Side-chain preferences of a minibinder against the molybdopterin synthase sulfur carrier subunit

The binder covers a largely hydrophobic surface of the molybdopterin synthase sulfur carrier subunit from Pseudomonadota. Strands supply aromatic and aliphatic side chains, charged residues border them, and a nonpolar loop near the C-terminus extends the patch. The binder is a helical protein of 94 residues.

Target sequence: MDTAVKENAQQSGITVRVRFIGDLPAITGQRTRTVNLPKGATVASLFESLTQTYGKDFSLRLFSRPGKLHHTIFIFVDGEDYNERDGLAAKLGESSEVELLMLPVICGG

Starting binder sequence: DAEFSKAFLRAVASGRISPEDLRNFFLVTYGVDLPSESLLERIIRIARREKNPGKAAERIYEALKEEFRKNPEYRRADERAMNQLLQDIAAAAQ

The two are predicted to dock like this:
């Protein structure tokens, strides 16, 4: 019987409610989504989960390059800009509300 | 589902939204064209100075009401769109 791995890990994870605002619902097909993540999950972990759900094109629409959002994209963790924390490394364990906003752009121009 | 929201106001407060971006948001989202750059700059200034988005929304509401009062053609030309925008701003002030 191997007890070297501590059984102290909680079975529960965190529940993150994501609100898609602006042009994002047209991309995701929904205004909200609940994502279950392990304790200690970060904003980066959330985006990995969302990319698995909505496909790589979702990630490409939000990021102009790795780690750099398009200027029309905003992320708020429990009402606070994620850059006020640790950016993509910001932990979600004390916040369960994430708002993703994509401002409209003029098309065809 | 209000597009003018506390999250939108936090985005305006970030300093990454230009007057042109804001004008485009009002036009595309609400059908309200606000061509006055000075008004758009004032809205941005309110959002940046007033970090509480509810209070920022309250002050923006008052600024827009005054602008609409001074320019009665807004009331006649786009009254329903303007009323919807003002209702959403008032809701964000809650």

Initially, the binder's first helix and the following loop lie against target Phe74, Phe76 and Leu103, while its second helix meets target Pro104 and Ile106. All structures here are predicted, and every judgement of binding is computed from them rather than measured. Each design is compared with the parent sequence, the best one available at that point.

1. The first design has threonine in place of Ser14, which only grazes target Phe74 from the first helix, and serine in place of Asn24, which rests on target Ile106 from the second. The pair is predicted to be helpful, and both mutations enter the parent sequence. Thr14 lies against target Phe74, Phe76 and Asp81, while Ser24 contacts target Val105 and hydrogen-bonds to the backbone of Ile106. The added methyl group may fill a gap, and the shorter serine may let the target loop approach.

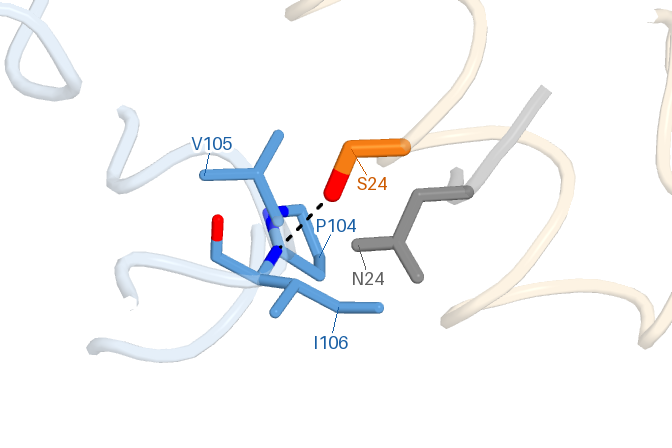
Serine in place of Asn24 beside target Pro104, Val105 and Ile106, with the old side chain gray, the new one orange and target residues blue. Here and below, any dashes link polar atoms that lie close in one sampled model; the description keeps to bonds found in a majority of the models.

2. Valine in place of Ile60 and arginine in place of Lys70 alter the fourth helix, and proline in place of Glu79 alters the sixth. None of the original residues keeps in contact with the target. The mutations are predicted to be harmless but bring no gain, so the parent sequence stands. The new residues also form no lasting contacts, which probably explains the neutral result.

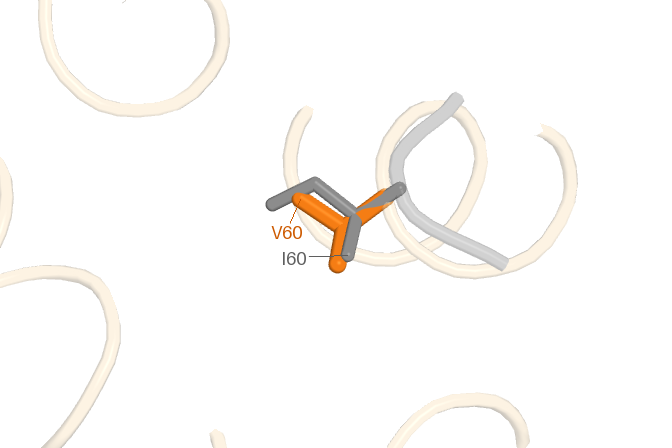
Valine in place of Ile60, with no target residue near enough to draw.

3. The first helix receives valine in place of Glu3, which forms a salt bridge with target Arg19, and tyrosine in place of Ala11, which sits against target Phe74. This combination is predicted to be very harmful. The binder can no longer be placed reliably on the target. A lost charge pair and a large ring in the space of a methyl group are both plausible causes.

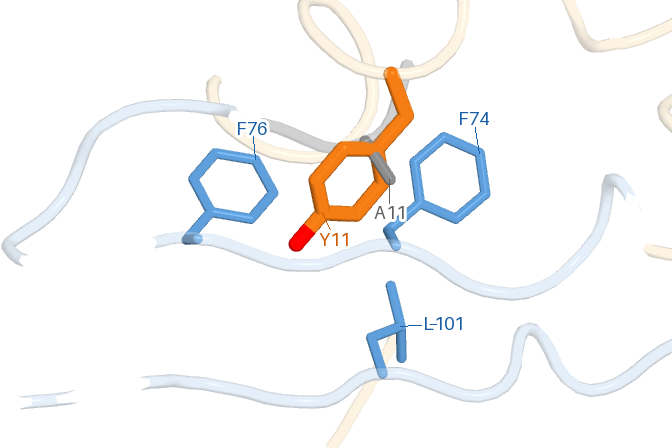
Tyrosine in place of Ala11, with target Phe74, Phe76 and Leu101.

4. This design carries glutamine in place of Glu3, asparagine in place of Phe4 and isoleucine in place of Arg10. In the parent's first helix, Glu3 pairs with target Arg19, Phe4 covers target Ile21, Gly22 and Pro104, and Arg10 lies on target Phe76 while pairing with Glu99. The set is predicted to be strongly harmful. Ile10 still meets target Phe76, but Gln3 only brushes target Arg19, and Asn4 scarcely reaches target Ile21 and Arg31. Losing the salt bridges together with a hydrophobic contact is the likely cost.

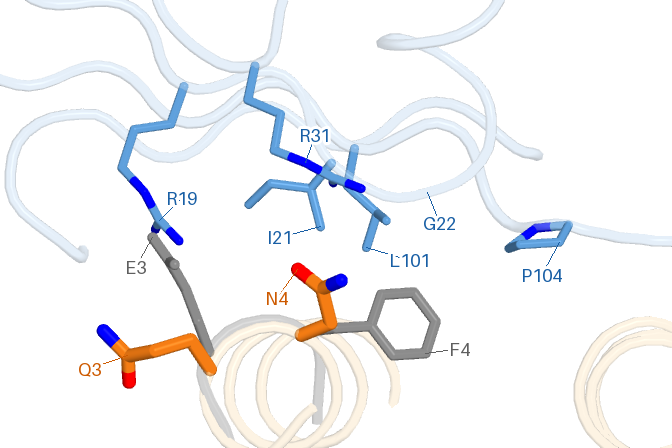
Asparagine in place of Phe4 and glutamine in place of Glu3, near target Arg19, Ile21, Gly22, Arg31 and Pro104.

5. Proline in place of Phe8, which contacts target Leu103, accompanies glutamate in place of Asp21 and tryptophan in place of Ser24. In the second helix, Asp21 lightly touches target His71 and Val105, and Ser24 bonds to the backbone of target Ile106. Together the mutations are predicted to be harmful. Trp24 meets target Pro104 and Ile106 and bonds to the Val105 backbone, but Pro8 and Glu21 make only glancing contacts. Binder Phe4 also leaves target Ile21 and Gly22, suggesting that proline disturbs the first helix.

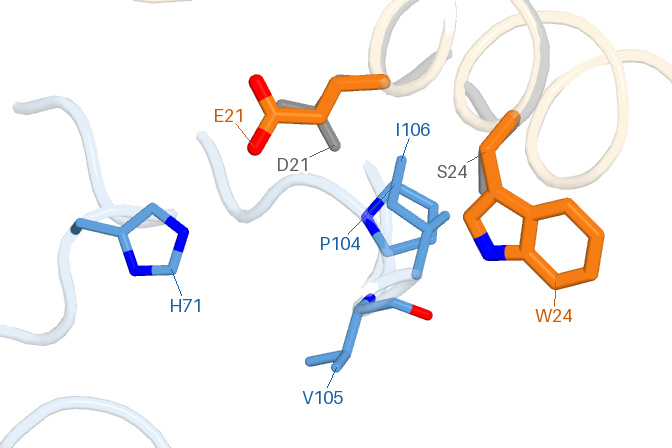
Tryptophan in place of Ser24 and glutamate in place of Asp21 near target His71, Pro104, Val105 and Ile106, with the old binder overlaid on the new pose.

6. Isoleucine appears in place of both Ala11, a neighbour of target Phe74, and Ser24, which engages target Val105 and Ile106. The effect is predicted to be harmful. Ile11 reaches target Phe74, Leu101 and Leu103, yet binder Phe8 loses target Leu103 and binder Ile17 loses target Phe74. Ile24 touches target Ile106 without the hydrogen bond. The added bulk seems to win contacts at the expense of existing ones.

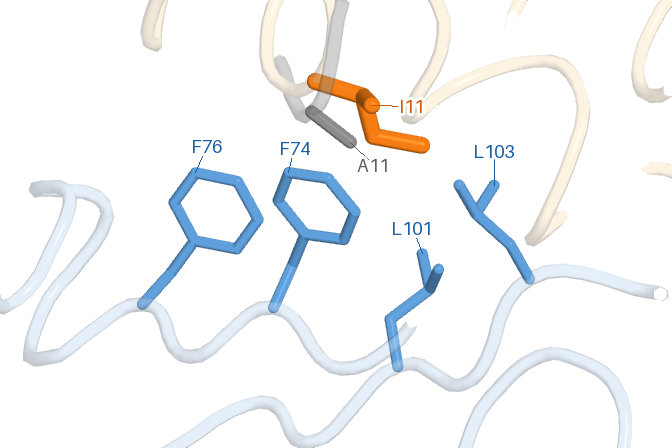
Isoleucine in place of Ala11, among target Phe74, Phe76, Leu101 and Leu103.

7. Proline in place of Arg10 and phenylalanine in place of Ala11 change adjacent residues, the first touching target Phe76 and Glu99 and the second target Phe74. These mutations are predicted to be severely harmful, and no dependable binding arrangement emerges. Proline cannot form the salt bridge or donate a helical backbone hydrogen bond, while phenylalanine may crowd the target's aromatic rings.

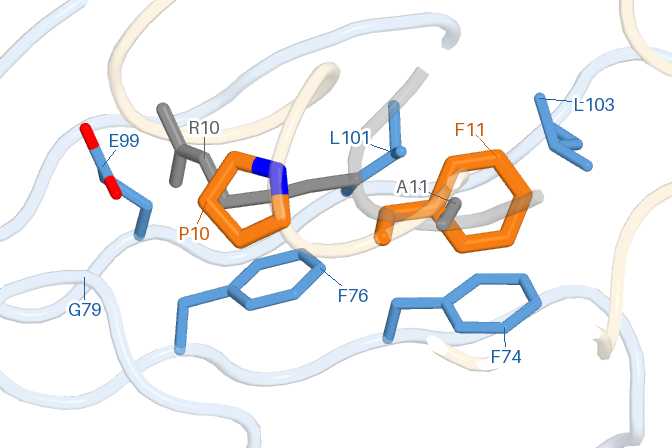
Phenylalanine in place of Ala11 and proline in place of Arg10, with target Phe74, Phe76 and Glu99.

8. Here leucine stands in place of Ala11, glutamate in place of Arg16 and glutamate in place of Asp21. Ala11 and the loop residue Arg16 both contact target Phe74, Arg16 also pairs with target Asp81, and Asp21 skims target His71 and Val105. The result is predicted to be very harmful, leaving the binder's position uncertain. Glu16 could repel target Asp81, and Leu11 may be too large for its site.

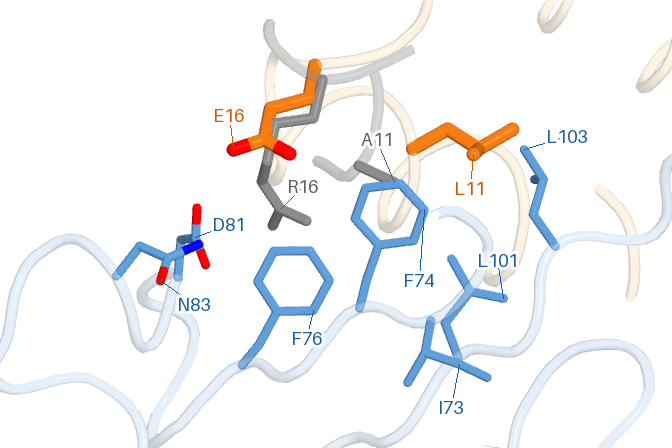
Leucine in place of Ala11 and glutamate in place of Arg16, overlaid on the parent's pose near target Phe74, Phe76, Asp81 and Leu103.

9. Isoleucine in place of Arg16 changes the partner of target Phe74 and Asp81, and phenylalanine in place of Ser24 changes that of target Val105 and Ile106. The pair is predicted to be highly harmful. No trustworthy complex is obtained, so the cause can only be inferred: isoleucine cannot pair with a carboxylate, and phenylalanine may fit poorly against the target loop.

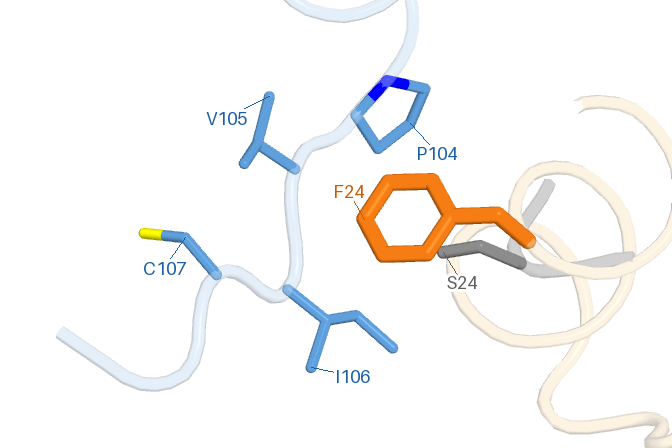
Phenylalanine in place of Ser24, beside target Pro104, Val105, Ile106 and Cys107.

10. Serine returns in place of Thr14, which contacts target Phe74, Phe76 and Asp81, alongside glutamate in place of Arg42, a third-helix residue with no persistent target contact. The change is predicted to be harmful. Ser14 only grazes target Phe74 and Asp81, and Glu42 finds no stable partner. This points to the value of threonine's methyl group, although an effect of the charge reversal cannot be excluded.

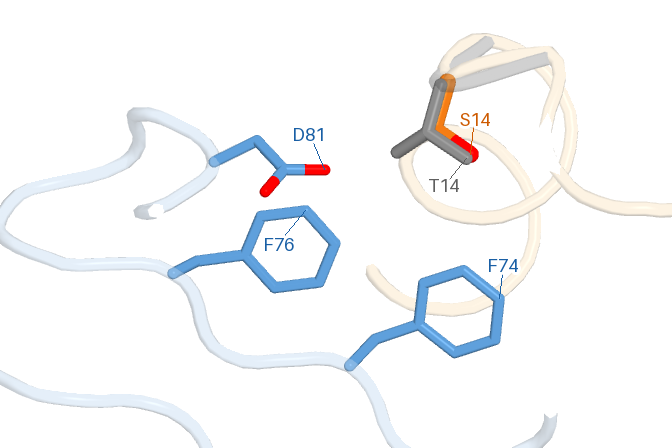
Serine in place of Thr14, with target Phe74, Phe76 and Asp81.

11. The next design has methionine in place of Ala11, which faces target Phe74, and tyrosine in place of Ser24, which meets target Val105 and Ile106. These mutations are predicted to be strongly harmful, and the modelled binder has no well-defined placement. Crowding is plausible at either site, since even flexible methionine needs much more room than alanine.

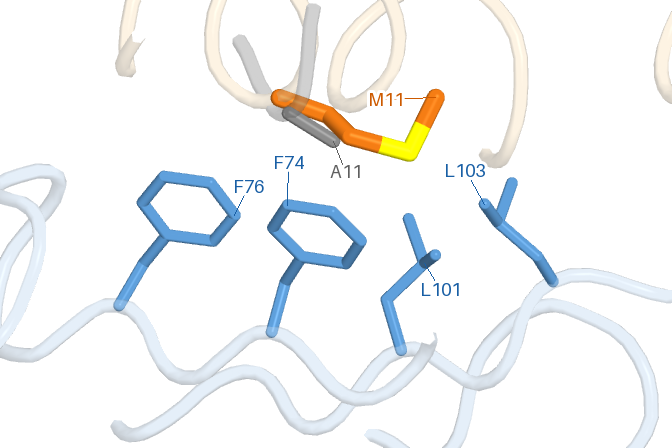
Methionine in place of Ala11, with target Phe74, Phe76, Leu101 and Leu103.

12. Tryptophan in place of both Phe4 and Arg16 is combined with isoleucine in place of Ser24. Phe4 contacts target Ile21, Gly22 and Pro104, Arg16 contacts target Phe74 and Asp81, and Ser24 contacts target Val105 and Ile106. The combination is predicted to be severely harmful. Its bound geometry is too uncertain to assign contacts, but added bulk and the missing salt bridge could each contribute.

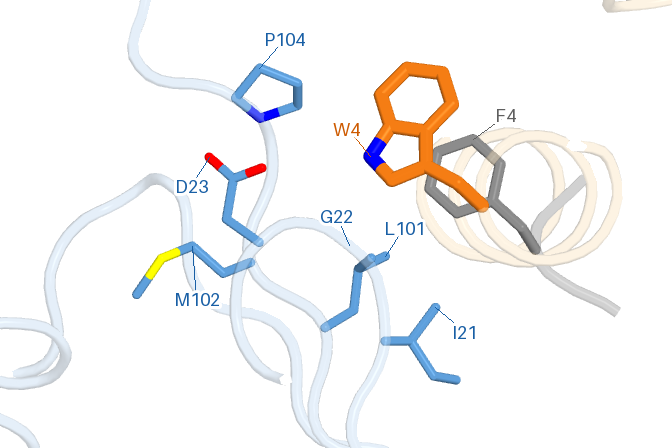
Tryptophan in place of Phe4, near target Ile21, Gly22, Leu101 and Pro104.

13. Aspartate in place of Glu3, histidine in place of Arg10 and tyrosine in place of Phe25 are tested together. Glu3 pairs with target Arg19, Arg10 meets target Phe76 and Glu99, and Phe25 in the second helix covers target Leu103 and Pro104. The set is predicted to be harmful. Asp3 keeps the salt bridge with less packing, and Tyr25 retains the same neighbours. His10 touches target Phe76 and bonds to the Gly79 backbone, but lacks the salt bridge to target Glu99, which may explain part of the decline.

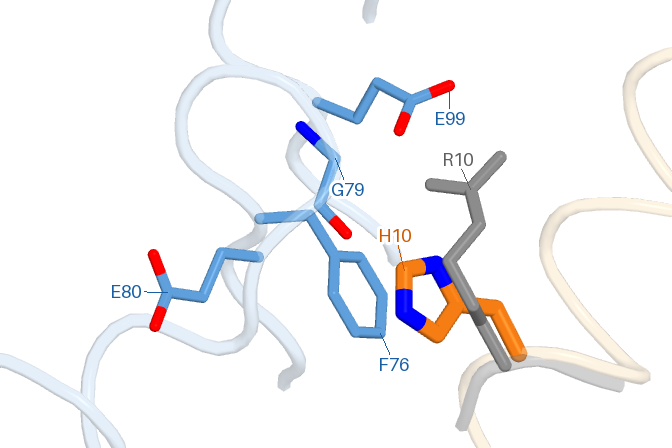
Histidine in place of Arg10, with target Phe76, Gly79, Glu80 and Glu99.

14. Histidine in place of Arg10, the partner of target Phe76 and Glu99, now comes with phenylalanine in place of Val28, a second-helix residue nestled against target Pro104, Val105 and Ile106. This pairing is predicted to be harmful. His10 retains only target Phe76, Phe28 retains only target Pro104, and binder Ser24 loses its packing and hydrogen bond. The ring may push the target loop away, compounding the loss of the salt bridge.

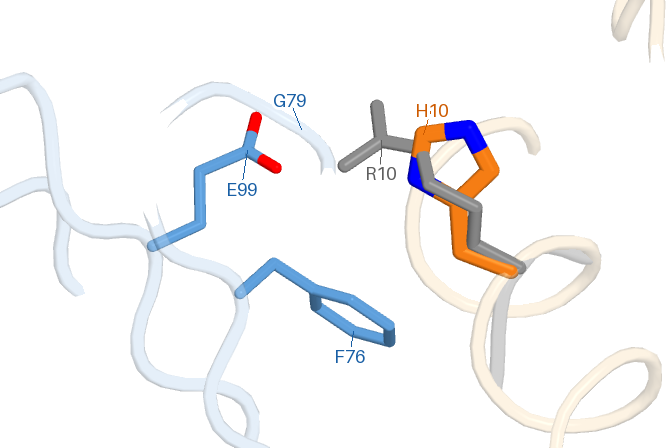
Histidine in place of Arg10, beside target Phe76, Gly79 and Glu99.

15. Leucine is introduced in place of both Phe4 and Ile17, with aspartate in place of Glu66. Phe4 covers target Ile21, Gly22 and Pro104, Ile17 in the loop contacts target Phe74 and Leu103, and Glu66 in the fourth helix has no regular target partner. The mutations are predicted to be very helpful, and all three join the parent sequence. Leu4 keeps only target Pro104, Leu17 keeps both neighbours, and Asp66 remains unengaged. Binder Ala7 gains target Leu101, and binder Ser24 now packs against target Ile106. The leucines may let the helices settle more snugly, though the contacts do not fully explain so large a gain.

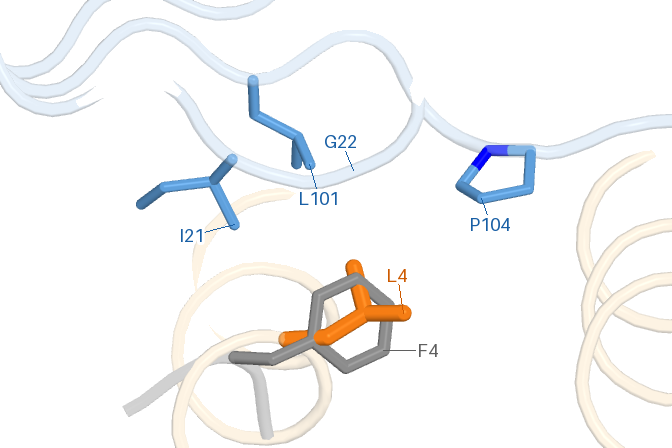
Leucine in place of Phe4, with target Ile21, Gly22, Leu101 and Pro104.

16. The updated parent sequence receives phenylalanine in place of Glu3, glutamate in place of Arg16 and tyrosine in place of Asp21. Glu3 and Arg16 form salt bridges with target Arg19 and Asp81 respectively, and Asp21 now hydrogen-bonds to target His71. The changes are predicted to be highly harmful, with no reliable bound arrangement. Removing these polar pairings and placing a negative charge near target Asp81 is a likely explanation.

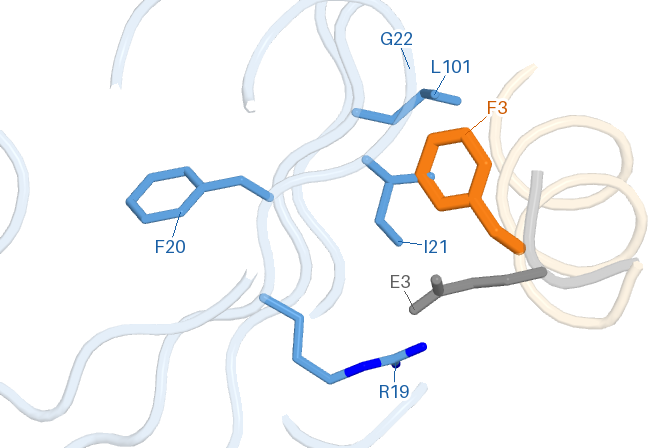
Phenylalanine in place of Glu3, overlaid on the parent's pose near target Arg19, Ile21 and Gly22.

17. Valine in place of Leu17, which spans target Phe74 and Leu103, is paired with leucine in place of Ser24, which engages target Val105 and Ile106. The pair is predicted to be very harmful. Val17 reaches only target Phe74, and Leu24 lies along target Pro104, Val105 and Ile106 without the hydrogen bond. Binder Leu4, Ala7 and Thr14 also lose contacts, suggesting that a shorter residue at one site and a longer one at the other unseat the first helix.

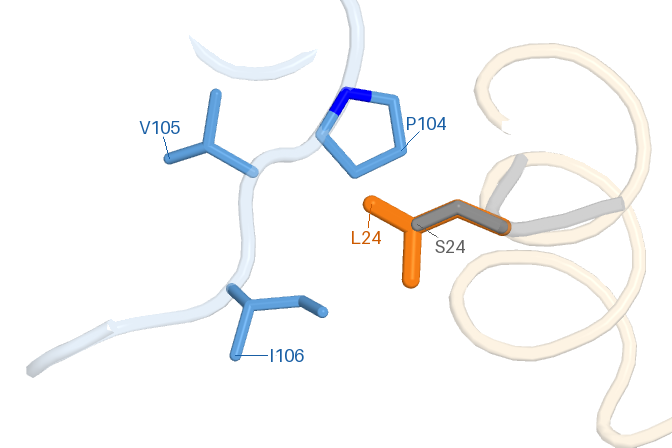
Leucine in place of Ser24, beside target Pro104, Val105 and Ile106.

The best sequence overall is design 15, which differs from the start by Leu4, Thr14, Leu17, Ser24 and Asp66. It is predicted to bind far better than the starting binder, and its interface is modelled with confidence.

Final binder sequence: DAELSKAFLRAVATGRLSPEDLRSFFLVTYGVDLPSESLLERIIRIARREKNPGKAAERIYEALKDEFRKNPEYRRADERAMNQLLQDIAAAAQ

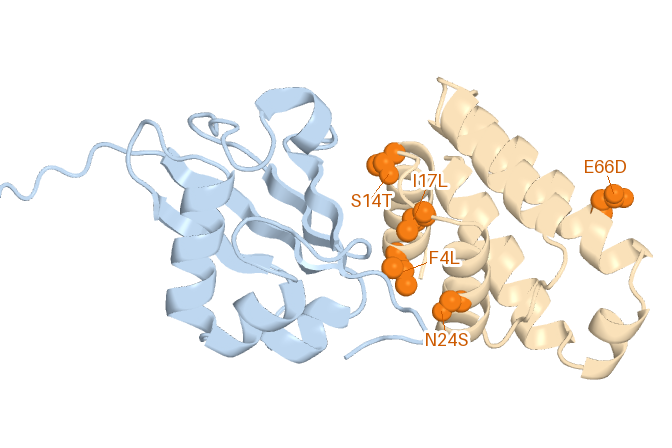
The whole final complex, with the target pale blue, the binder pale orange and the side chains that differ from the start as orange spheres.

Against this target, the predictions favor a closely fitted hydrophobic centre. Binder Ala7 and Ala11 sit against the target's strands, and Thr14 and Leu17 gather around target Phe74. Binder Phe8 and Phe25 cover target Leu103, while Leu4 and Val28 meet target Pro104. Around this centre, the favored residues are polar and complementary: glutamate at binder position 3 for target Arg19, arginines at 10 and 16 for target Glu99 and Asp81, aspartate at 21 for target His71, and a small serine at 24 for the backbone of target Ile106.

The predictions disfavor designs with anything larger than alanine at binder position 11, bulky hydrophobic residues at 24, an aromatic ring at 28, proline in the first helix, or broken salt bridges. Because the mutations come in groups, these preferences are inferred, and they are best supported where the pattern recurs, at positions 3, 10, 11, 16 and 24. Overall, the models favor modest adjustments of shape that preserve the charge pairs and keep the small interface residues small.